# Reading a nanobody interface on a Variovorax DUF1799 protein

The target is a DUF1799 domain-containing protein from Variovorax, possibly one domain of it: MANGDGPPPFELWPEHQEAFEVFHACRTQWRVVAGAAGAWFQGLDFGAVDVAMRRLGIPRARQREVFLQLQVMEDEGIAVLNV

The starting binder is a nanobody (VHH): QVQLVESGGGLVQAGGSLRLSCAASGNIYDINIYGWYRQTPGSQRELVATIVNRGGNYAGNTNYVDSVKGRFTISGDNAKNTVYLQMSSLKPEDTAVYYCNLIDFDMYTLERYDYWGQGTQVTVSS

A model of the two together, with the target as the first chain:
């Protein structure tokens, strides 16, 4: 099985690896609200994203691009997590 | 495969207290959400309280239905993989079967898994 062995279901391309590392480092940093219909994932905590980028050594020049790529991954997570 | 076992239900006088436990066994990921639900005959299952587990940290996002706010407290114990519902100032309208729910998330593969316990009866007499 390809899942769970090596890179995640996001395609492993050089330009996306940094964003995925940030995404995974923030895996516990989702804003979540719970209500009568169950839990709703609102998105990643951007303060945590900022910390993760710095601790993972994402160069300042790359941070805008990595952030935008991260938002695509965030949207996919929202679609899966809120089903 | 995760299994949820509820305990702590029973008969209690109005104004009394009970603590429900939901023990989870099996492989549990880093982010998950526990919920307590309750159901009376002829009604839909109703959310009572939720708590988010973030890597063993249960502090943070809790939610309660208005009718139990101030009376019930949801909490977790990471060392025991157990979530509790402390019920105080119990009323006859709290009588129901209480179910534990776990939504577990594999953030590596972006998959979610829903689990339910078998339920525990809580009966509050006047």
């Amino acid at each position: 099985m390809a899942n769970g062995d090596g890179p995640p279901p996001f395609e492993l391309w050089p330009e996306h690896q940094e964003a995925f590392e940030v995404f995974h480092a923030c895996r516990t940093q989702w804003r979540v609200v719970a209500g009568a219909a169950g839990a709703w994932f609102q998105g990643l905590d951007f303060g945590a994203v900022d910390v993760a980028m710095r601790r993972l050594g994402i160069p300042r020049a790359r941070q805008r691009e990595v952030f935008l790529q991260l938002q695509v991954m965030e949207d996919e997570g929202i679609a899966v997590l809120n089903v | 495969q995760v299994q949820l076992v509820e305990s702590g239900g029973g008969l209690v006088q109005a104004g009394g207290s009970l603590r429900l436990s939901c023990a989870a066994s099996g492989n549990i990921y880093d982010i998950n959400i526990y919920g307590w639900y309750r159901q009376t005959p002829g009604s839909q299952r109703e959310l009572v309280a939720t708590i988010v587990n973030r890597g063993g940290n249960y502090a943070g996002n809790t939610n309660y239905v208005d009718s139990v706010k101030g009376r019930f407290t949801i909490s977790g114990d990471n060392a025991k993989n157990t979530v509790y519902l402390q019920m105080s100032s119990l009323k006859p309208e709290d009588t129901a079967v209480y179910y534990c729910n776990l939504i577990d998330f594999d953030m590596y593969t972006l998959e979610r898994y829903d689990y339910w316990g078998q339920g525990t009866q809580v009966t509050v007499s006047s």

The site has a helical part, with target residues F20, F23, H24, M73, E76, G77, V80 and L81, and a strand part, with W30, V32 and F41. Nearby loops supply F10, R27, T28, the small residues from A34 to A39, and V83. Numbering runs sequentially along each chain and follows no antibody scheme.

Every structure here is predicted, and every verdict on binding is computed from those structures rather than measured. Each variant is compared with the parent sequence, meaning the best design up to that point.

## CDR2 and CDR3 of the starting binder

R54W exchanges a charged CDR2 side chain for a large aromatic one. The starting binder cannot be placed on the target with confidence, so its R54 has no known partner. Predicted recognition of the target is poorer in this variant. Its placement is uncertain too, leaving no contacts to explain the loss.

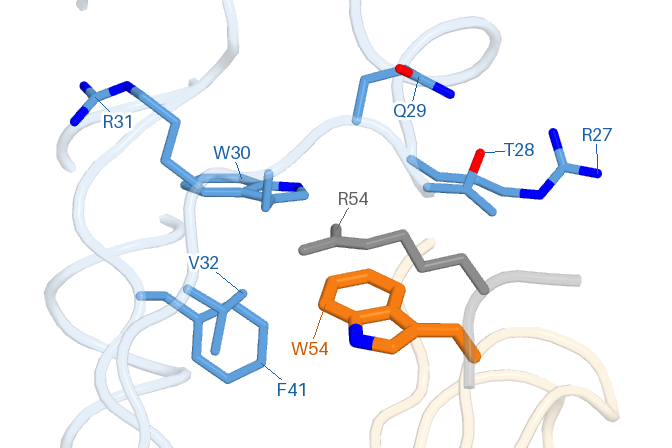
R54W near target T28, W30 and V32, with the old side chain in gray, the new one in orange and target residues in blue. Throughout, dashed lines are the polar contacts of just the one model drawn; the discussion ignores those that don't recur across predictions.

Y108G removes a CDR3 ring whose contacts are likewise unknown. The variant is predicted to bind about as tightly as the parent sequence, which stays in place. The glycine makes no consistent contact, and the tie suggests that the tyrosine contributes little at this stage.

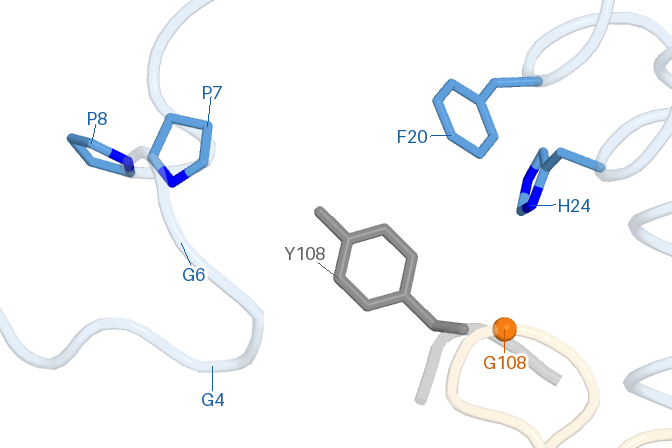
Y108G with target G4, F20 and H24.

R112L replaces a CDR3 arginine, also without assigned partners, with a hydrophobic residue. In a word, the prediction is worse. No reliable pose emerges, so it is unclear whether charge, length or hydrogen bonding is missed.

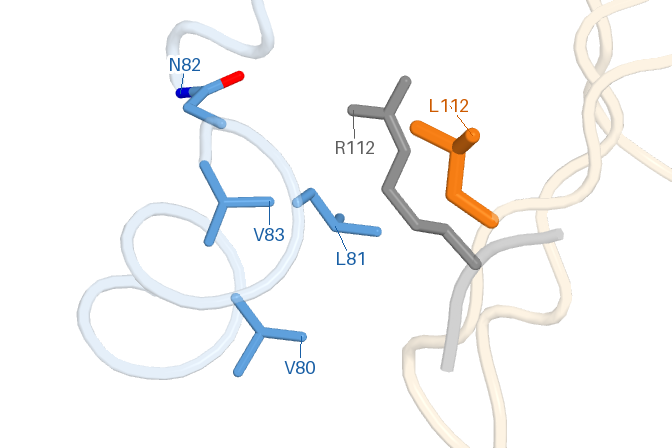
R112L beside target residues V80 to V83.

Y108I+R112L combines that mutation with a branched aliphatic residue at the unplaced Y108. Against the parent sequence, the computed result is worse, and the pose remains unresolved. R112L already loses ground alone, so there is no need to blame the isoleucine.

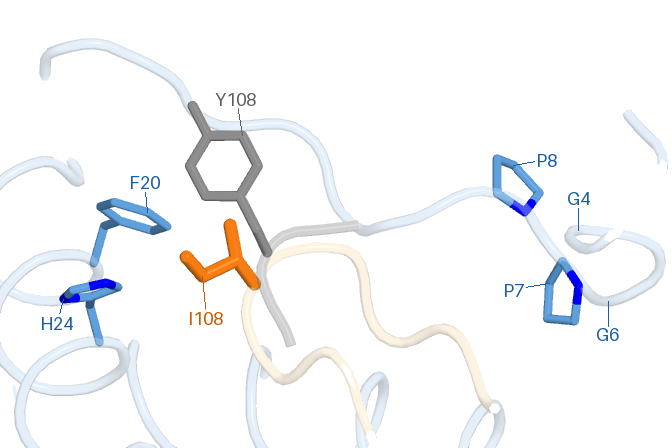
Y108I with target G4, F20 and H24.

L110S makes another CDR3 residue of unknown contacts small and polar. This variant is probably the weaker binder, according to the model. Losing nonpolar surface could be the cause, though there is no trustworthy pose to check that against.

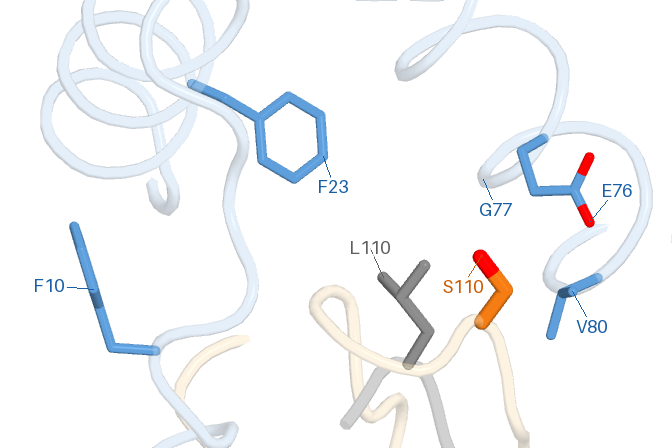
L110S near target F10, F23, E76 and G77.

E111R reverses the charge of the next CDR3 residue, which also has no established partner. The predicted interaction is strengthened, and this variant becomes the parent sequence. The binder now has a defined pose, yet its R111 only grazes target V80. Direct contact hardly explains the gain; removing a negative charge from a loop that lies near target E76 may help.

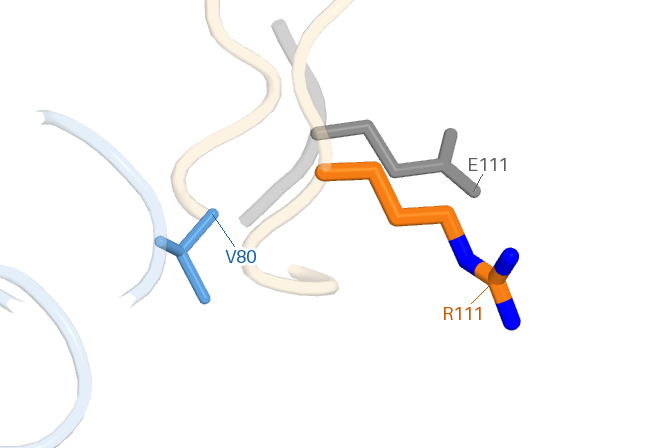
E111R beside target V80.

## CDR3 at the helices and CDR1 alongside

R112E reverses the charge of a binder arginine that now hydrogen-bonds to the backbone of target L81. Modelled recognition is poorer, and the pose becomes uncertain again. Backbone carbonyls at the end of a helix favor hydrogen-bond donors and positive charge, and glutamate offers neither. The missing donor could also account for the earlier leucine result.

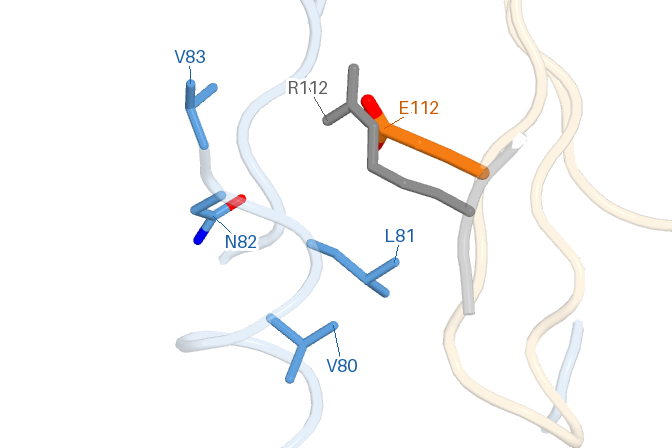
R112E beside target V80, L81 and V83.

I28L+L110F alters CDR1 and CDR3 together. Binder I28 has no lasting contact, while L110 rests against target F10, F23, E76 and G77. The result is predicted to be a tighter binder, and both mutations are carried forward.

L28 still has no regular partner, whereas F110 keeps the leucine's contacts and adds target M73. The pose shifts: binder I31 gains target R27, and framework L47 gains A34 and a backbone hydrogen bond with A36. Binder D30 loses its salt bridge to R27, I31 leaves F41, and I33 leaves A39. A ring filling a largely hydrophobic pocket is an appealing explanation, but neither mutation is tested alone.

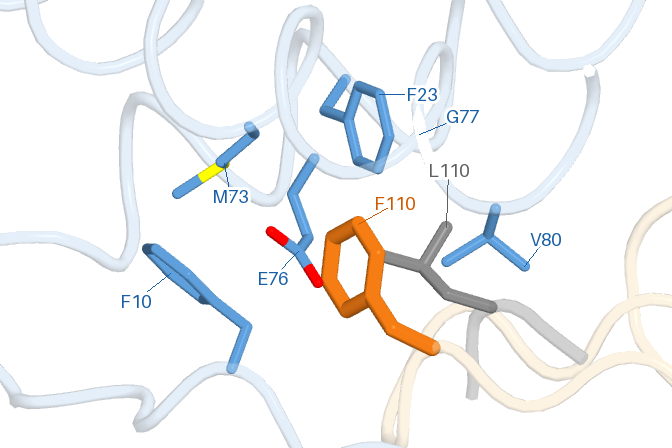
L110F with target F10, F23, M73, E76 and G77.

D30Q+I31E changes two CDR1 neighbors. Binder D30 only brushes target H24 and R27, while I31 lies against R27 and W30. The predicted verdict is worse. Q30 makes no persistent contact, and E31 loses W30 and merely skims R27 and T28. Some contacts appear elsewhere, but binder R112 loses its hydrogen bond to the V80 backbone. Giving up hydrophobic contact with W30 may be costly, although the two mutations cannot be separated.

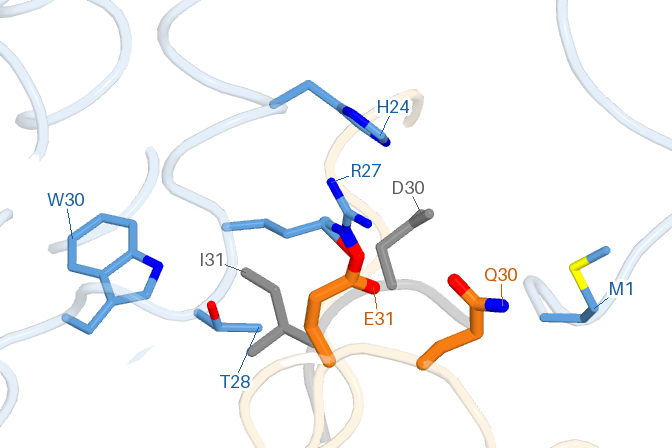
D30Q+I31E near target H24, R27, T28 and W30.

R112K keeps the positive charge of a residue that leans on target V80 and hydrogen-bonds to the backbones of V80 and L81. Relative to the parent sequence, the prediction comes out worse. Lysine still touches V80 and bonds to L81, but its other backbone partner is now V83. Charge alone seems insufficient: arginine's broad, flat group of donors may fit this helix end better than a single amine.

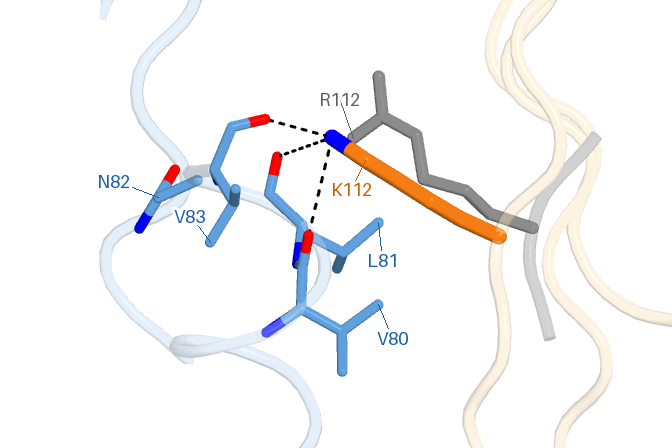
R112K with target V80, L81 and V83.

F110S removes the binder ring seated among target F10, F23, M73, E76 and G77. The variant is expected to be much the weaker binder, and it has no dependable pose. Together with L110S, this suggests that the pocket needs a substantial hydrophobic side chain to anchor CDR3.

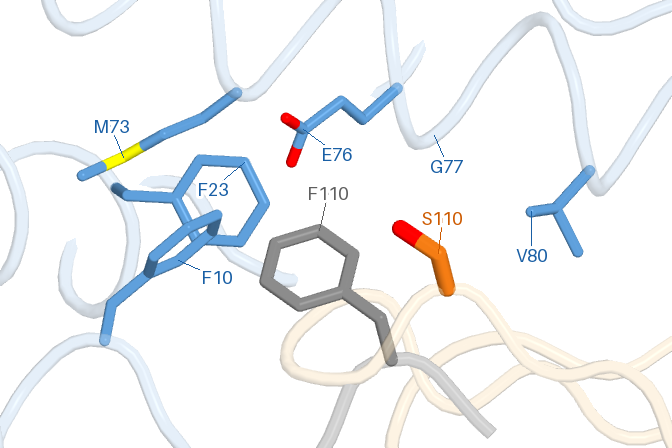
F110S among target F10, F23, M73, E76 and G77.

## The strand face and its border with the helices

I33Y enlarges a CDR1 residue that sits against target F41. The modelled interaction is weakened. The tyrosine keeps F41, adds packing and a hydrogen bond with W30, and bonds to the R27 backbone. Elsewhere, despite some gains, binder L47 loses G35, M107 loses F20, and R112 loses its bond to V80. The bigger residue may be buying local contacts at the expense of the overall fit.

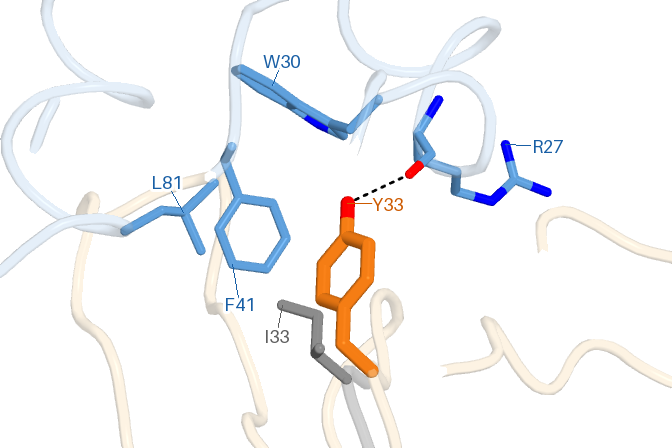
I33Y with target R27, W30 and F41.

V52W puts a bulky ring in CDR2, where the valine only lightly contacts target R27, T28 and V32. Predicted recognition is poorer. The tryptophan lies against T28, W30, V32 and F41, but binder L47 loses A39, N63 loses V32, and R112 again loses its V80 hydrogen bond. As with I33Y, extra bulk probably disturbs how the rest of the binder sits.

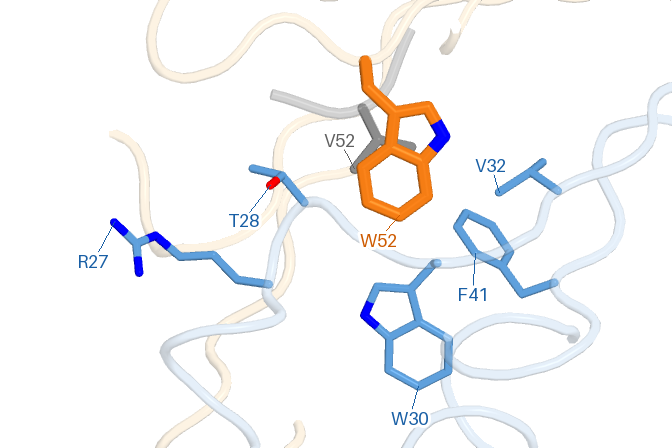
V52W with target T28, W30, V32 and F41.

M107T shortens a CDR3 side chain that stretches across target F20, F23, H24 and R27. The resulting binder is predicted to be looser than the parent sequence. Threonine makes only glancing contact with F23, R27 and W30. The pose shifts, restoring the salt bridge from binder D30 to R27 but costing L47 its backbone bond with A36. Methionine's flexible, nonpolar length probably covers this helix in a way that a short polar branch cannot.

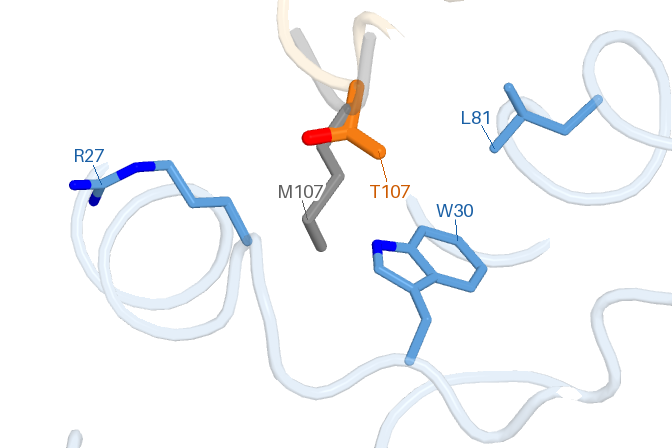
M107T near target R27, W30 and L81, with the old binder laid onto the new pose.

## The helical pocket and the helix end

F110D substitutes an acid for the ring that contacts target F10, F23, M73, E76 and G77. Summed up briefly, the prediction is far worse. The binder can no longer be placed reliably. Aspartate likely leaves the pocket underfilled while bringing a negative charge toward E76.

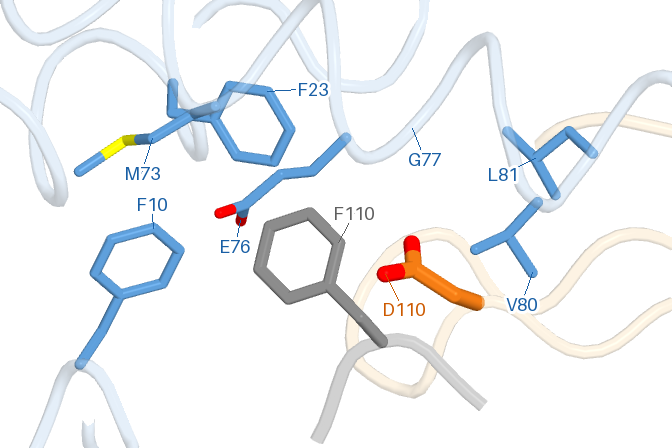
F110D among target F10, F23, M73 and E76.

I31M+F110D pairs the same pocket mutation with a change at binder I31, which touches target R27 and W30. Against the parent sequence, the computed outcome is worse. This time there is a pose, though a shifted one. M31 meets T28 and W30, while D110 touches V80 and sits close to the like charge of E76. Binder L47 loses its hold on A36, G38 and A39. The drop is milder than with F110D alone, so methionine may partly compensate, but it is never tested with F110 present.

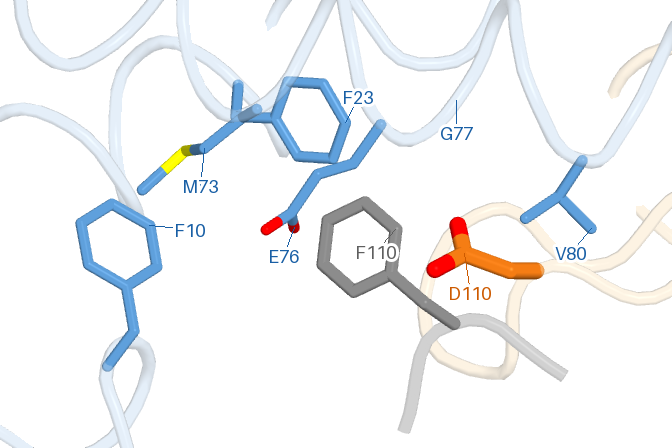
F110D near target F23, E76 and V80.

R111Q+R112N neutralizes two CDR3 arginines. Binder R111 has no consistent partner, while R112 holds the backbones of target V80 and L81. The variant is predicted to be the weaker binder. It adopts a different pose in which neither new residue keeps a contact. Asparagine can donate hydrogen bonds but may be too short to reach. That fits the other substitutions at 112, although R111Q could also contribute.

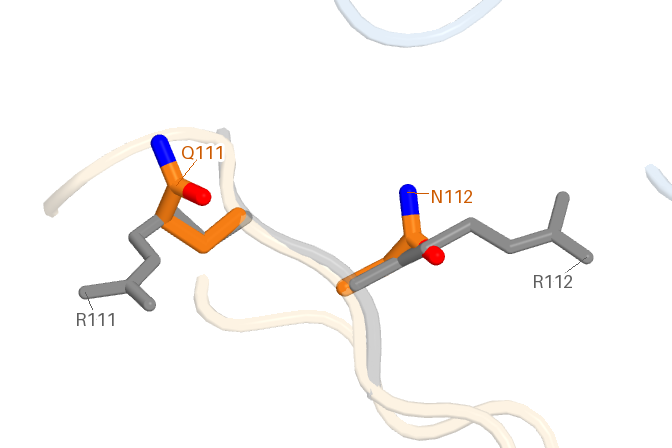
R111Q+R112N, with the old binder laid onto the new pose and no target residue close enough to draw.

## CDR2 and the strands

R54L puts a medium-sized hydrophobic residue in place of a binder arginine that has no stable target contact. The predicted interaction is greatly strengthened, and the mutation is kept. Leucine settles against target T28, W30 and V32. As the pose shifts, binder I31 trades R27 for F41 and L81, D30 hydrogen-bonds to H24, and L47 leaves A34 and G35.

A compact nonpolar side chain plausibly suits this patch better than a charged one. Hydrophobicity alone may not be enough, given R54W. Tryptophan could be too large, although it was tried in the starting binder, so the comparison is imperfect.

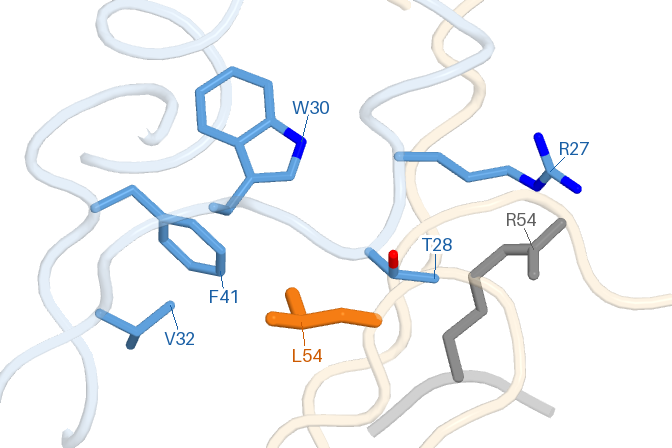
R54L with target T28, W30 and V32, with the old binder laid onto the new pose.

## The whole interface

The best design carries I28L+R54L+L110F+E111R: QVQLVESGGGLVQAGGSLRLSCAASGNLYDINIYGWYRQTPGSQRELVATIVNLGGNYAGNTNYVDSVKGRFTISGDNAKNTVYLQMSSLKPEDTAVYYCNLIDFDMYTFRRYDYWGQGTQVTVSS

It is predicted to bind far better than the starting nanobody, and its interface is modelled with confidence.

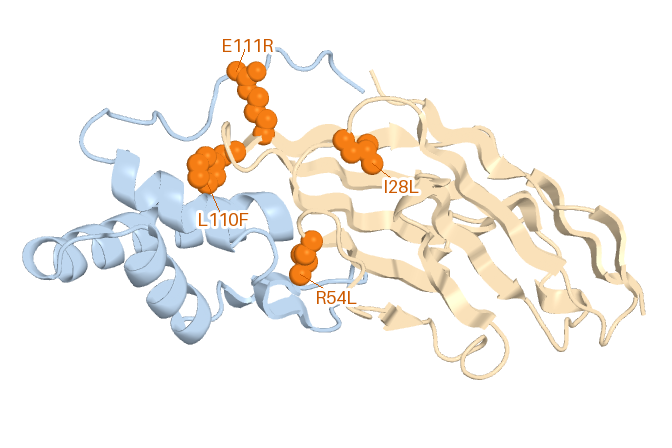
The final complex, with the target in pale blue, the binder in pale orange and the side chains that differ from the start as orange spheres.

On the helical side, the predictions favor a large hydrophobic residue at binder position 110, where phenylalanine meets target F10, F20, F23, M73, E76 and G77. They favor arginine at 112, bonded to the V80 and L81 backbones, and a long nonpolar residue at 107, where methionine now spans F23, R27 and W30. Arginine is preferred to glutamate at 111, for reasons the contacts leave open. Binder F105 on V80 and L81, and Y108 on H24, extend the interface, though their value in this pose is untested.

On the strand side, the predictions favor modest aliphatic side chains: binder L54 against target T28, W30 and V32, and I31, I33 and V52 around F41. Binder L47, T50 and N63 meet the adjoining loop at A37, G38 and A34, respectively.

They disfavor serine or aspartate at 110, every tested replacement for R112, threonine at 107, and large aromatics at 33 or 52. Added local contacts are best judged by whether the rest of the interface stays seated.